A phenylalanine on one of the target's helices is the landmark of this site, with a loop and a helix of the starting binder gathered around its ring. The target is a creatininase family protein from Bacillota, and the binder is a 63-residue minibinder. All structures and outcomes here are computed predictions, with none measured by experiment.

Target sequence: MSNREYLLEQMNWPTIKEKIEAGMDTVIICTASVEQHGHHLSELTDTVIGQEVALRVAEKLGNALVSPVIRPGLSEHHMPMAGSITLRPEIYRGIIEDFVTGYKSHGFKKIIIFSSHGGNFNENEKIVKELKEVHPDIQLSSALSLTRLMELMAQFEKKYGLVEGSCAHGGAMETSVMLHIAPNQVDMDKAKAGYVGPMTEEVLNKLFNQGIVGITEVGIMGDPTKAKAEWGEYFLDLFSDEIVKAVRDEFYFQNA

Starting binder sequence: QKKYDLGYPLTKAFFQAYRRFKDTSKSEEAIELFKLVIKWAKREGDKDLAELSQIFLDAAQAR

A model of the two together, with the target as the first chain:
């Protein structure tokens, strides 16, 4: 029920028009992936997490509606593992450009693009920076930097006594969130630790030449084995609060 | 000779270096990691990450 108040894909077009005219002129676009997350998480993981975060951001902002989640994303280094799909960067950019142009044409004045998939962050920043120049008459945000997301993951690790590197890909954080919001897509009997160690010359060479399969057989960068559903609520609140704060600050400066 | 995008791994390496940088007793580890990030960021054509990493490398070496 509450999802129908925010999710554009669950509304008919007259309802969408009425909401925009009533002042709900912010749209939130999550970019996700179709991507392996080890043996224990579905390839829908980033999409499920992203939609939940987007709904929380919309509720906290109060004037926002939620776009369909964009997927696939940029997942080249996961392609050796079955089911993963990557887009070429120019196709990925084109999809985002068309979403922005379309929503602008419908009367949205503020567009937030955030990612639930780490591999999209840096390209999203580039795309949004360029789109701001093309569309000076609307407000655009790429929300959080990848470095800021890594700070939030480190905060999660500290809070729950987890070692550095527990959360990078399909680890403790994503597994905890999925246990909380989509437990039917998690098989903890298959959860195994992946690569937890530091980024070294050897690791970068393997990633460059072989993708993630070169450093982890299971496909995980992290350790999901201690994940708990109640930890998922903490991270969802933390991530959505940080997006709201960043976007409010950015849109304020763009108006100043 | 397959090439995979390293944007996320390099940002992760930068973040690991930055965490060590914030603890002055770990400046040598930070220096090694920033050098690694700079090398690979240049190879990948990521000028912004290379420049930012160089700023932190210089600061760590000045200690």
């Amino acid at each position: 029920m509450s999802n129908r108040e925010y999710l554009l894909e669950q509304m008919n077009w007259p309802t969408i028009k009425e909401k925009i005219e009533a002042g709900m002129d912010t749209v939130i676009i999550c970019t996700a992936s179709v991507e392996q997350h080890g043996h224990h998480l579905s390839e829908l993981t980033d999409t499920v997490i992203g939609q939940e975060v987007a709904l929380r951001v919309a509720e906290k902002l109060g004037n926002a509606l939620v776009s369909p989640v964009i997927r696939p994303g940029l997942s080249e280094h996961h392609m050796p593992m079955a089911g993963s799909i990557t887009l070429r960067p120019e196709i990925y950019r084109g999809i985002i450009e068309d979403f922005v142009t379309g929503y602008k044409s419908h009367g949205f004045k503020k567009i937030i693009i955030f990612s639930s998939h780490g591999g999209n962050f840096n390209e999203n920043e580039k795309i949004v920076k360029e789109l701001k120049e093309v569309h000076p008459d609307i407000q655009l945000s790429s929300a959080l930097s990848l470095t800021r997301l890594m700070e939030l993951m480190a905060q999660f690790e500290k809070k729950y006594g987890l070692v550095e590197g527990s959360c990078a890909h399909g680890g403790a954080m994503e597994t905890s969130v999925m246990l909380h919001i989509a437990p039917n897509q998690v098989d903890m009997d298959k959860a195994k630790a992946g690569y937890v160690g530091p980024m070294t010359e050897e690791v970068l060479n393997k990633l460059f030449n072989q993708g993630i399969v070169g450093i982890t057989e299971v496909g995980i960068m992290g350790d999901p084995t201690k994940a708990k559903a109640e930890w998922g609520e903490y991270f969802l609140d933390l991530f959505s609060d940080e997006i709201v704060k960043a976007v409010r600050d950015e849109f304020y400066f763009q108006n100043a | 000779q397959k090439k995979y995008d390293l944007g996320y791994p390099l940002t992760k390496a930068f973040f690991q270096a930055y965490r060590r940088f914030k603890d002055t007793s770990k400046s040598e580890e930070a220096i090694e990691l920033f050098k690694l990030v700079i090398k690979w960021a240049k190879r990948e054509g990521d000028k912004d990450l290379a420049e930012l990493s160089q700023i932190f490398l210089d600061a760590a070496q000045a200690r």

Each variant is made from and compared with the reference, the best design so far, which is initially the starting binder.

What happens on mutating tyrosine 4 to glutamine, in the binder's opening loop?

Result: The variant ranks worse and is set aside. Tyr4 lies against target Glu76, His77, Pro80 and the stretch from Phe208 to Gly211, with a backbone hydrogen bond to Phe208. Glutamine keeps only the packing against Phe208, and neighbouring binder Asp5 loses its backbone hydrogen bond to target Glu76. The broad ring probably seats the whole loop.

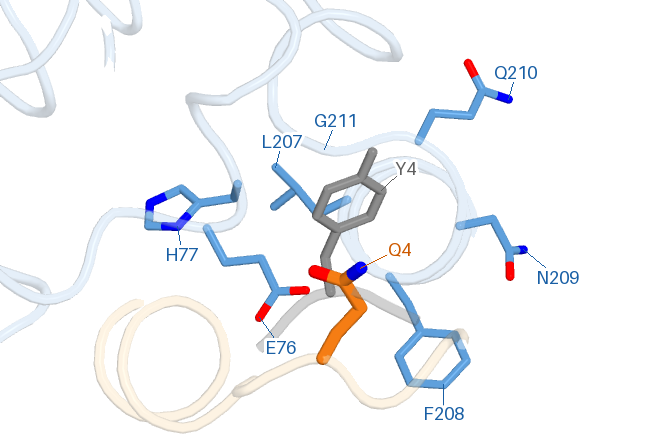
Tyrosine 4 to glutamine, with the old side chain gray, the new one orange and target residues, including Glu76, His77 and Phe208, blue. Each close-up shows one of several predicted models, with close polar atoms joined by dashes; a bond that most other predictions lack is treated as absent in the text.

How does tyrosine 4 to histidine compare with the reference?

Result: This mutation is predicted to be neutral, so Tyr4 stays. Histidine gives up target His77 and Pro80 but preserves the other contacts, adding hydrogen bonds to Glu76 and the Gly211 backbone. Taken with the glutamine variant, this suggests that a flat aromatic ring is what suits the position.

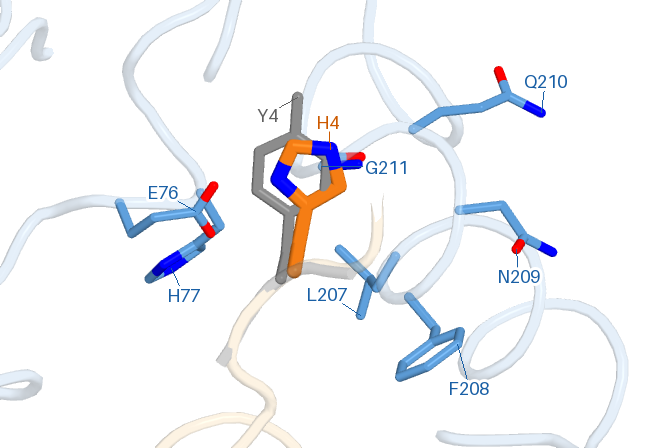
Tyrosine 4 to histidine, beside target Glu76, His77 and Leu207 to Gly211.

In the binder's first helix, what is the effect of arginine 19 to leucine?

Result: Predicted affinity increases, and the variant becomes the reference. Arginine forms a salt bridge with target Glu164, which leucine only grazes, so the contacts do not explain the gain. Binder Arg20 also pairs with Glu164, which may make a second positive charge dispensable.

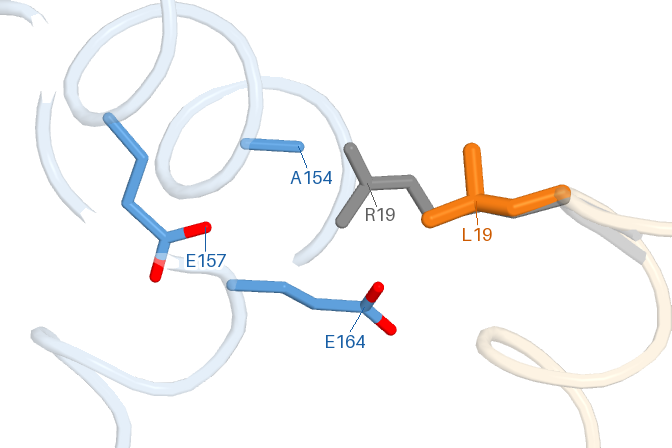
Arginine 19 to leucine, with target Ala154, Glu157 and Glu164.

Back in the binder's loop, how does lysine 3 to arginine fare?

Result: It ranks worse, and Lys3 is retained. Both side chains rest against target Phe208, but only lysine hydrogen-bonds to Asn209. Binder Lys12 also loses contact with target Met221. The charge is unchanged, so arginine's bulkier tip may simply fit this spot less well.

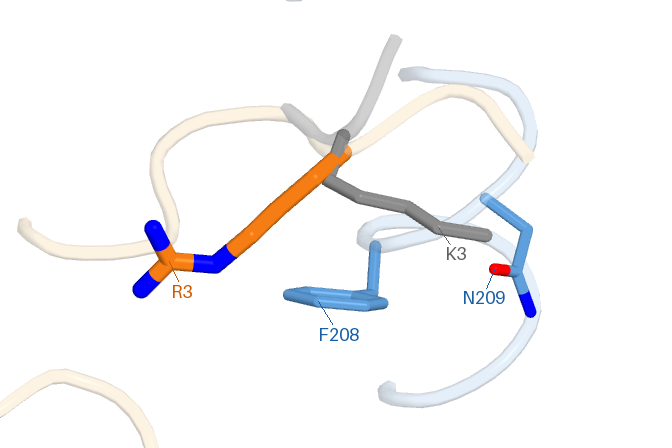
Lysine 3 to arginine, next to target Phe208 and Asn209.

What follows from combining lysine 12 to tyrosine, in the binder's first helix, with glutamate 28 to alanine, in its second?

Result: The pair is predicted to be beneficial, and both mutations are carried forward. Lys12 sits among target Met150, Ala168, Met199 and Met221, and tyrosine keeps all but Met221. These nonpolar surroundings plausibly suit a ring better than a charge. Binder position 28 has no lasting target contact in either form, but neither mutation can be credited separately.

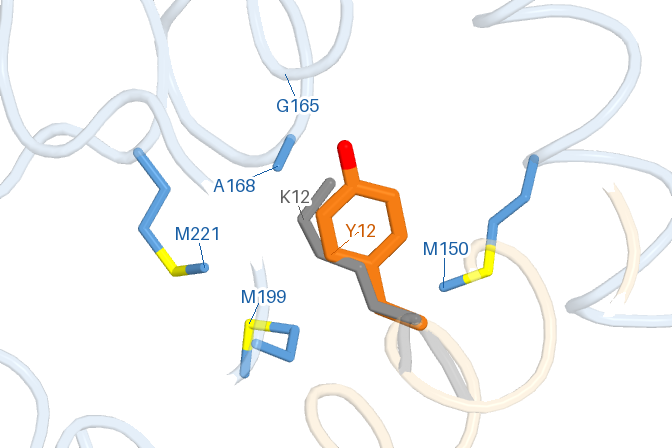
Lysine 12 to tyrosine, among target Met150, Ala168, Met199 and Met221.

Near the start of the binder's first helix, what does proline 9 to phenylalanine do?

Result: The variant ranks better and takes over as the reference. Proline meets only target Leu207, whereas phenylalanine also reaches His77, Met199 and Met221, apparently filling a largely hydrophobic space. Elsewhere, binder Tyr12 picks up target Met221, and binder Lys2 gains a salt bridge with target Glu76.

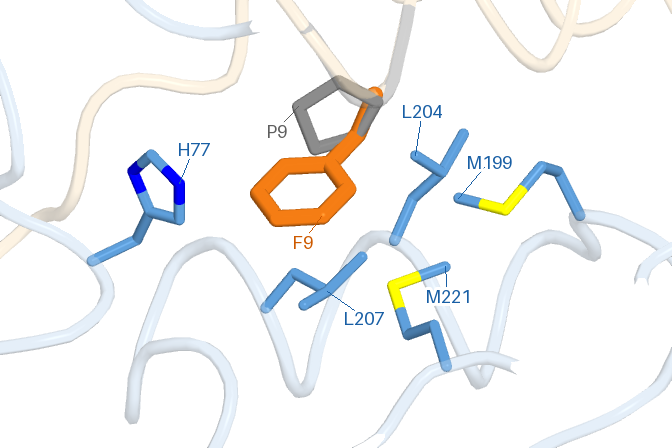
Proline 9 to phenylalanine, with target His77, Met199, Leu207 and Met221.

Does serine 27 to aspartate, in the binder's second helix, alter the prediction?

Result: Predicted affinity is essentially unchanged, and Ser27 remains. Neither residue makes a persistent contact with the target, so the added charge presumably has little to act on.

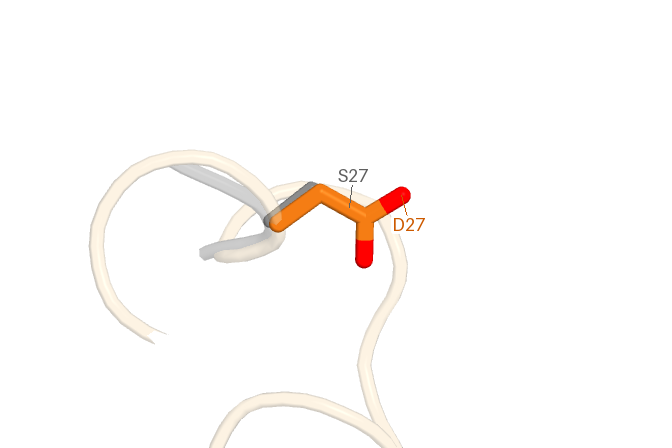
Serine 27 to aspartate, with no target residue near enough to draw.

What comes of changing the binder's leucine 19 to serine?

Result: The mutation is predicted to be tolerated, and the reference keeps Leu19. The faint contact with target Glu164 disappears. Since a small polar residue does about as well as leucine, the earlier gain probably owes more to removing arginine than to adding hydrophobic surface.

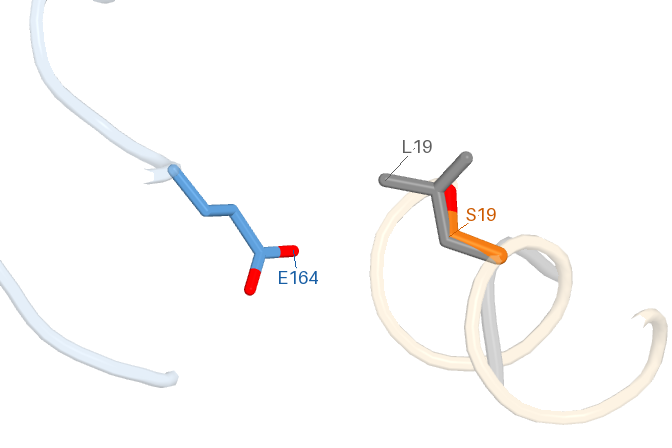
Leucine 19 to serine, shown with target Glu164.

How does the binder respond to tyrosine 8 to glycine, in the first helix, together with leucine 36 to tyrosine, in the second?

Result: Predicted affinity decreases, and both mutations are dropped. Tyr8 fits against target Gly118, Leu146 and Met150 and hydrogen-bonds to the Ala168 backbone, while glycine merely brushes Asn122, Leu146 and Met150. Leu36 spans target Thr200, Glu201 and Leu204, but its replacement reaches only Glu201. Other contacts shift too, with binder Leu6 replacing Leu10 against target Leu204. Lost packing at either mutated position could account for the decline.

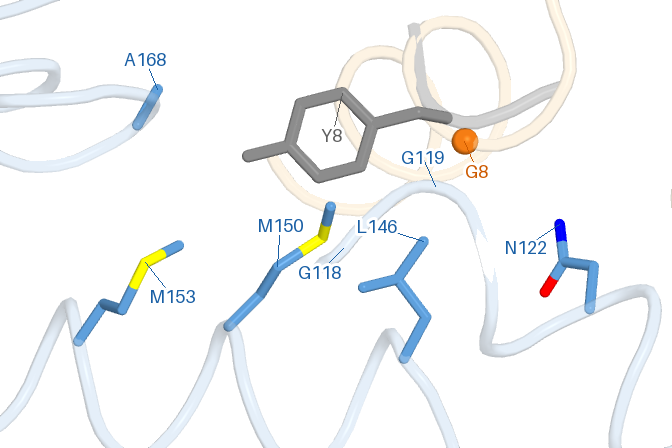
Tyrosine 8 to glycine, with target Gly118, Asn122, Leu146, Met150 and Ala168.

In the binder's third helix, what is the outcome of alanine 60 to valine?

Result: The variant ranks about level with the reference and is not adopted. This position lies away from the interface, and the larger side chain finds no stable partner on the target.

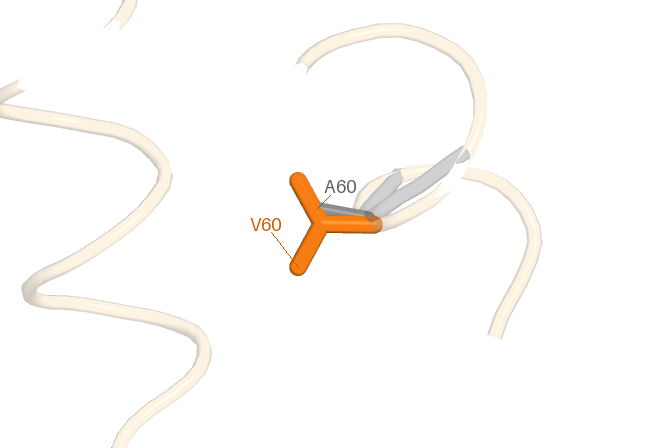
Alanine 60 to valine, with no target residue close enough to show.

What if the binder's first helix carries phenylalanine 15 to methionine?

Result: The prediction is neutral, leaving Phe15 in place. The ring covers target Met150, Glu151 and Ala154, and methionine trades Ala154 for Thr147. Binder Phe14 also gains target Thr147, while binder Gln16 loses target Pro198. A flexible hydrophobic chain seems to cover this surface about as well as a ring.

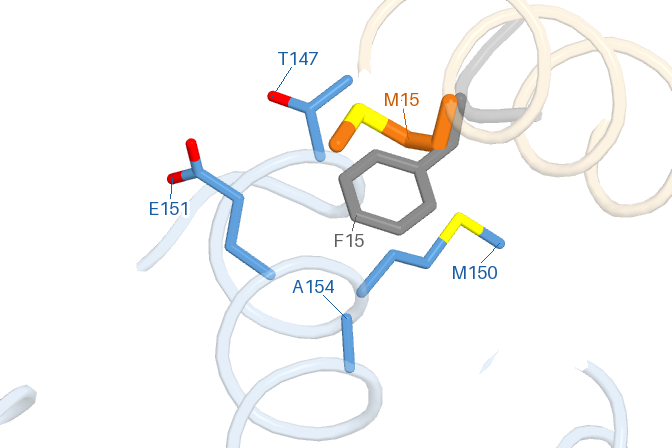
Phenylalanine 15 to methionine, beside target Thr147, Met150, Glu151 and Ala154.

How do leucine 33 to phenylalanine and glutamate 44 to glutamine fare together in the binder's second helix?

Result: They are predicted to be tolerated, and neither is kept. Position 33 exchanges a marginal contact with target Met199 for packing against Pro198, while position 44 loosens its contact with target Phe208. Among other shifts, binder Trp40 loses its hydrogen bond and packing with target Glu201, and binder Leu6 gains target Leu204. The gains and losses may cancel.

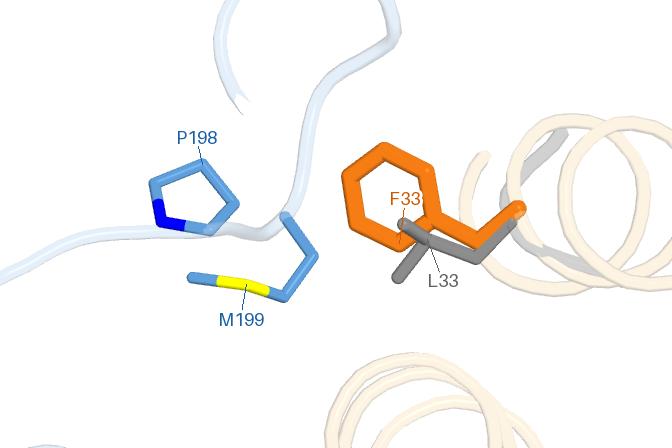
Leucine 33 to phenylalanine, near target Pro198 and Met199.

What is predicted for tyrosine 8 to glutamine plus arginine 20 to proline, both in the binder's first helix?

Result: The combination is predicted to be damaging, and the reference stands. Gln8 hydrogen-bonds to target His77 and the Gly119 backbone but abandons Leu146, Met150 and Ala168. Pro20 loses the salt bridge to target Glu164 and, lacking a backbone amide hydrogen, may disturb the helix. Binder Thr11 and Trp40 also lose packing with target Met150 and Glu201, respectively. Both variants lacking Tyr8 rank worse, which suggests the ring matters, although each carries a second mutation.

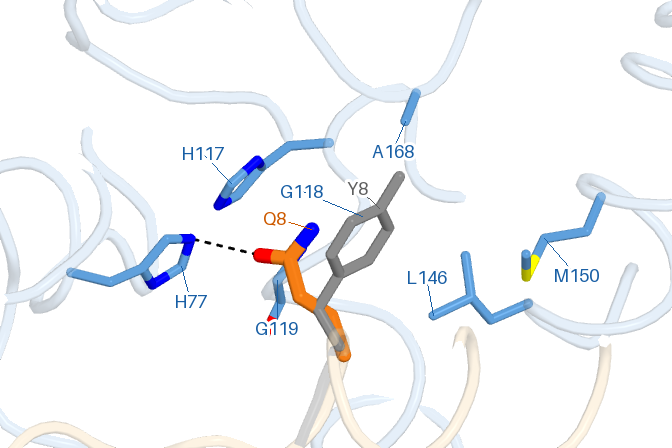
Tyrosine 8 to glutamine, with target His77, Gly118, Gly119, Leu146 and Met150.

What does the binder's glutamate 44 to glutamine do on its own?

Result: Predicted affinity holds roughly steady, so Glu44 stays. Glutamate leans on target Phe208, whereas glutamine has no consistent target contact. That interaction appears to contribute little, perhaps because other binder residues already surround the ring.

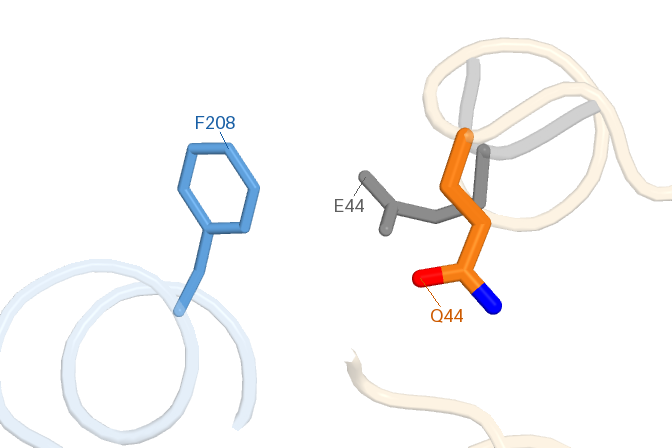
Glutamate 44 to glutamine, shown with target Phe208.

Where does tyrosine 12 to leucine, in the binder's first helix, rank?

Result: It ranks about the same, and Tyr12 is retained. Leucine holds target Met150 and Met199 but loses Ala168 and Met221, and binder Lys2 loses its packing against target Glu76. An uncharged, hydrophobic side chain between those methionines seems sufficient, with or without a ring.

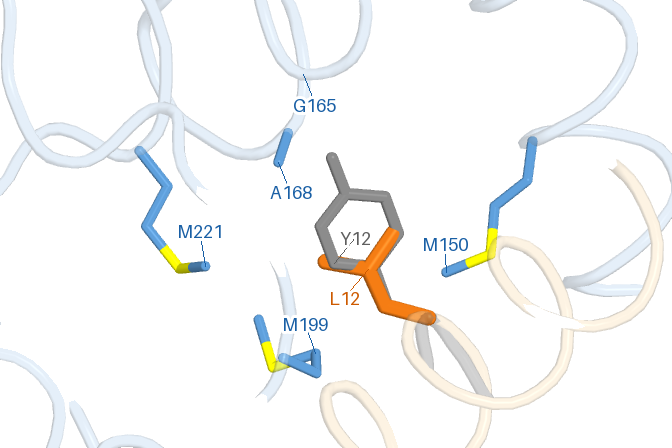
Tyrosine 12 to leucine, among target Met150, Ala168, Met199 and Met221.

The best design overall carries proline 9 to phenylalanine, lysine 12 to tyrosine, arginine 19 to leucine and glutamate 28 to alanine. It ranks far better than the start, and its interface is predicted with confidence.

Final binder sequence: QKKYDLGYFLTYAFFQAYLRFKDTSKSAEAIELFKLVIKWAKREGDKDLAELSQIFLDAAQAR

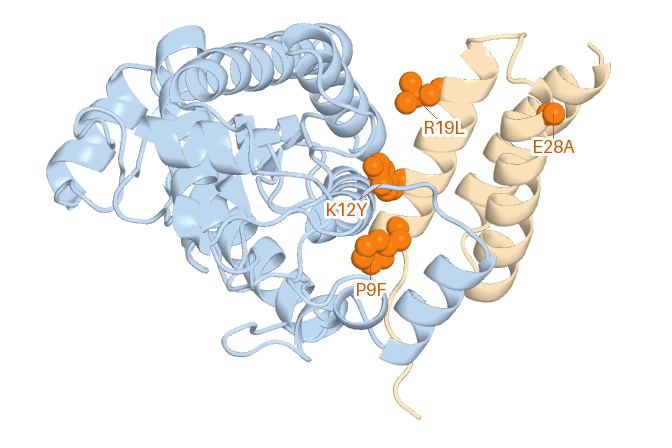
The whole final complex, with the target pale blue, the binder pale orange and the side chains that differ from the start as orange spheres.

Against this target, the predictions favor a binder that covers the nonpolar surface with large side chains. In the binder's loop, they favor a ring at position 4, tyrosine or histidine, between target Glu76 and Phe208, and lysine at position 3. In its first helix, they favor phenylalanine at position 9 and probably tyrosine at position 8. Facing target Met150, tyrosine or leucine serves at binder position 12, and phenylalanine or methionine at 15. Binder Leu36 and Trp40 cover the target helix bearing Leu204, and binder Arg20 and Lys39 pair with target Glu164 and Glu201, though no variant isolates their contributions.

The predictions disfavor glutamine at binder position 4 and arginine at 3 or 19, even though Arg19 offers a salt bridge. They also disfavor Gly8 combined with Tyr36, and Gln8 combined with Pro20. Binder positions 27, 44 and 60 appear indifferent to the mutations tried.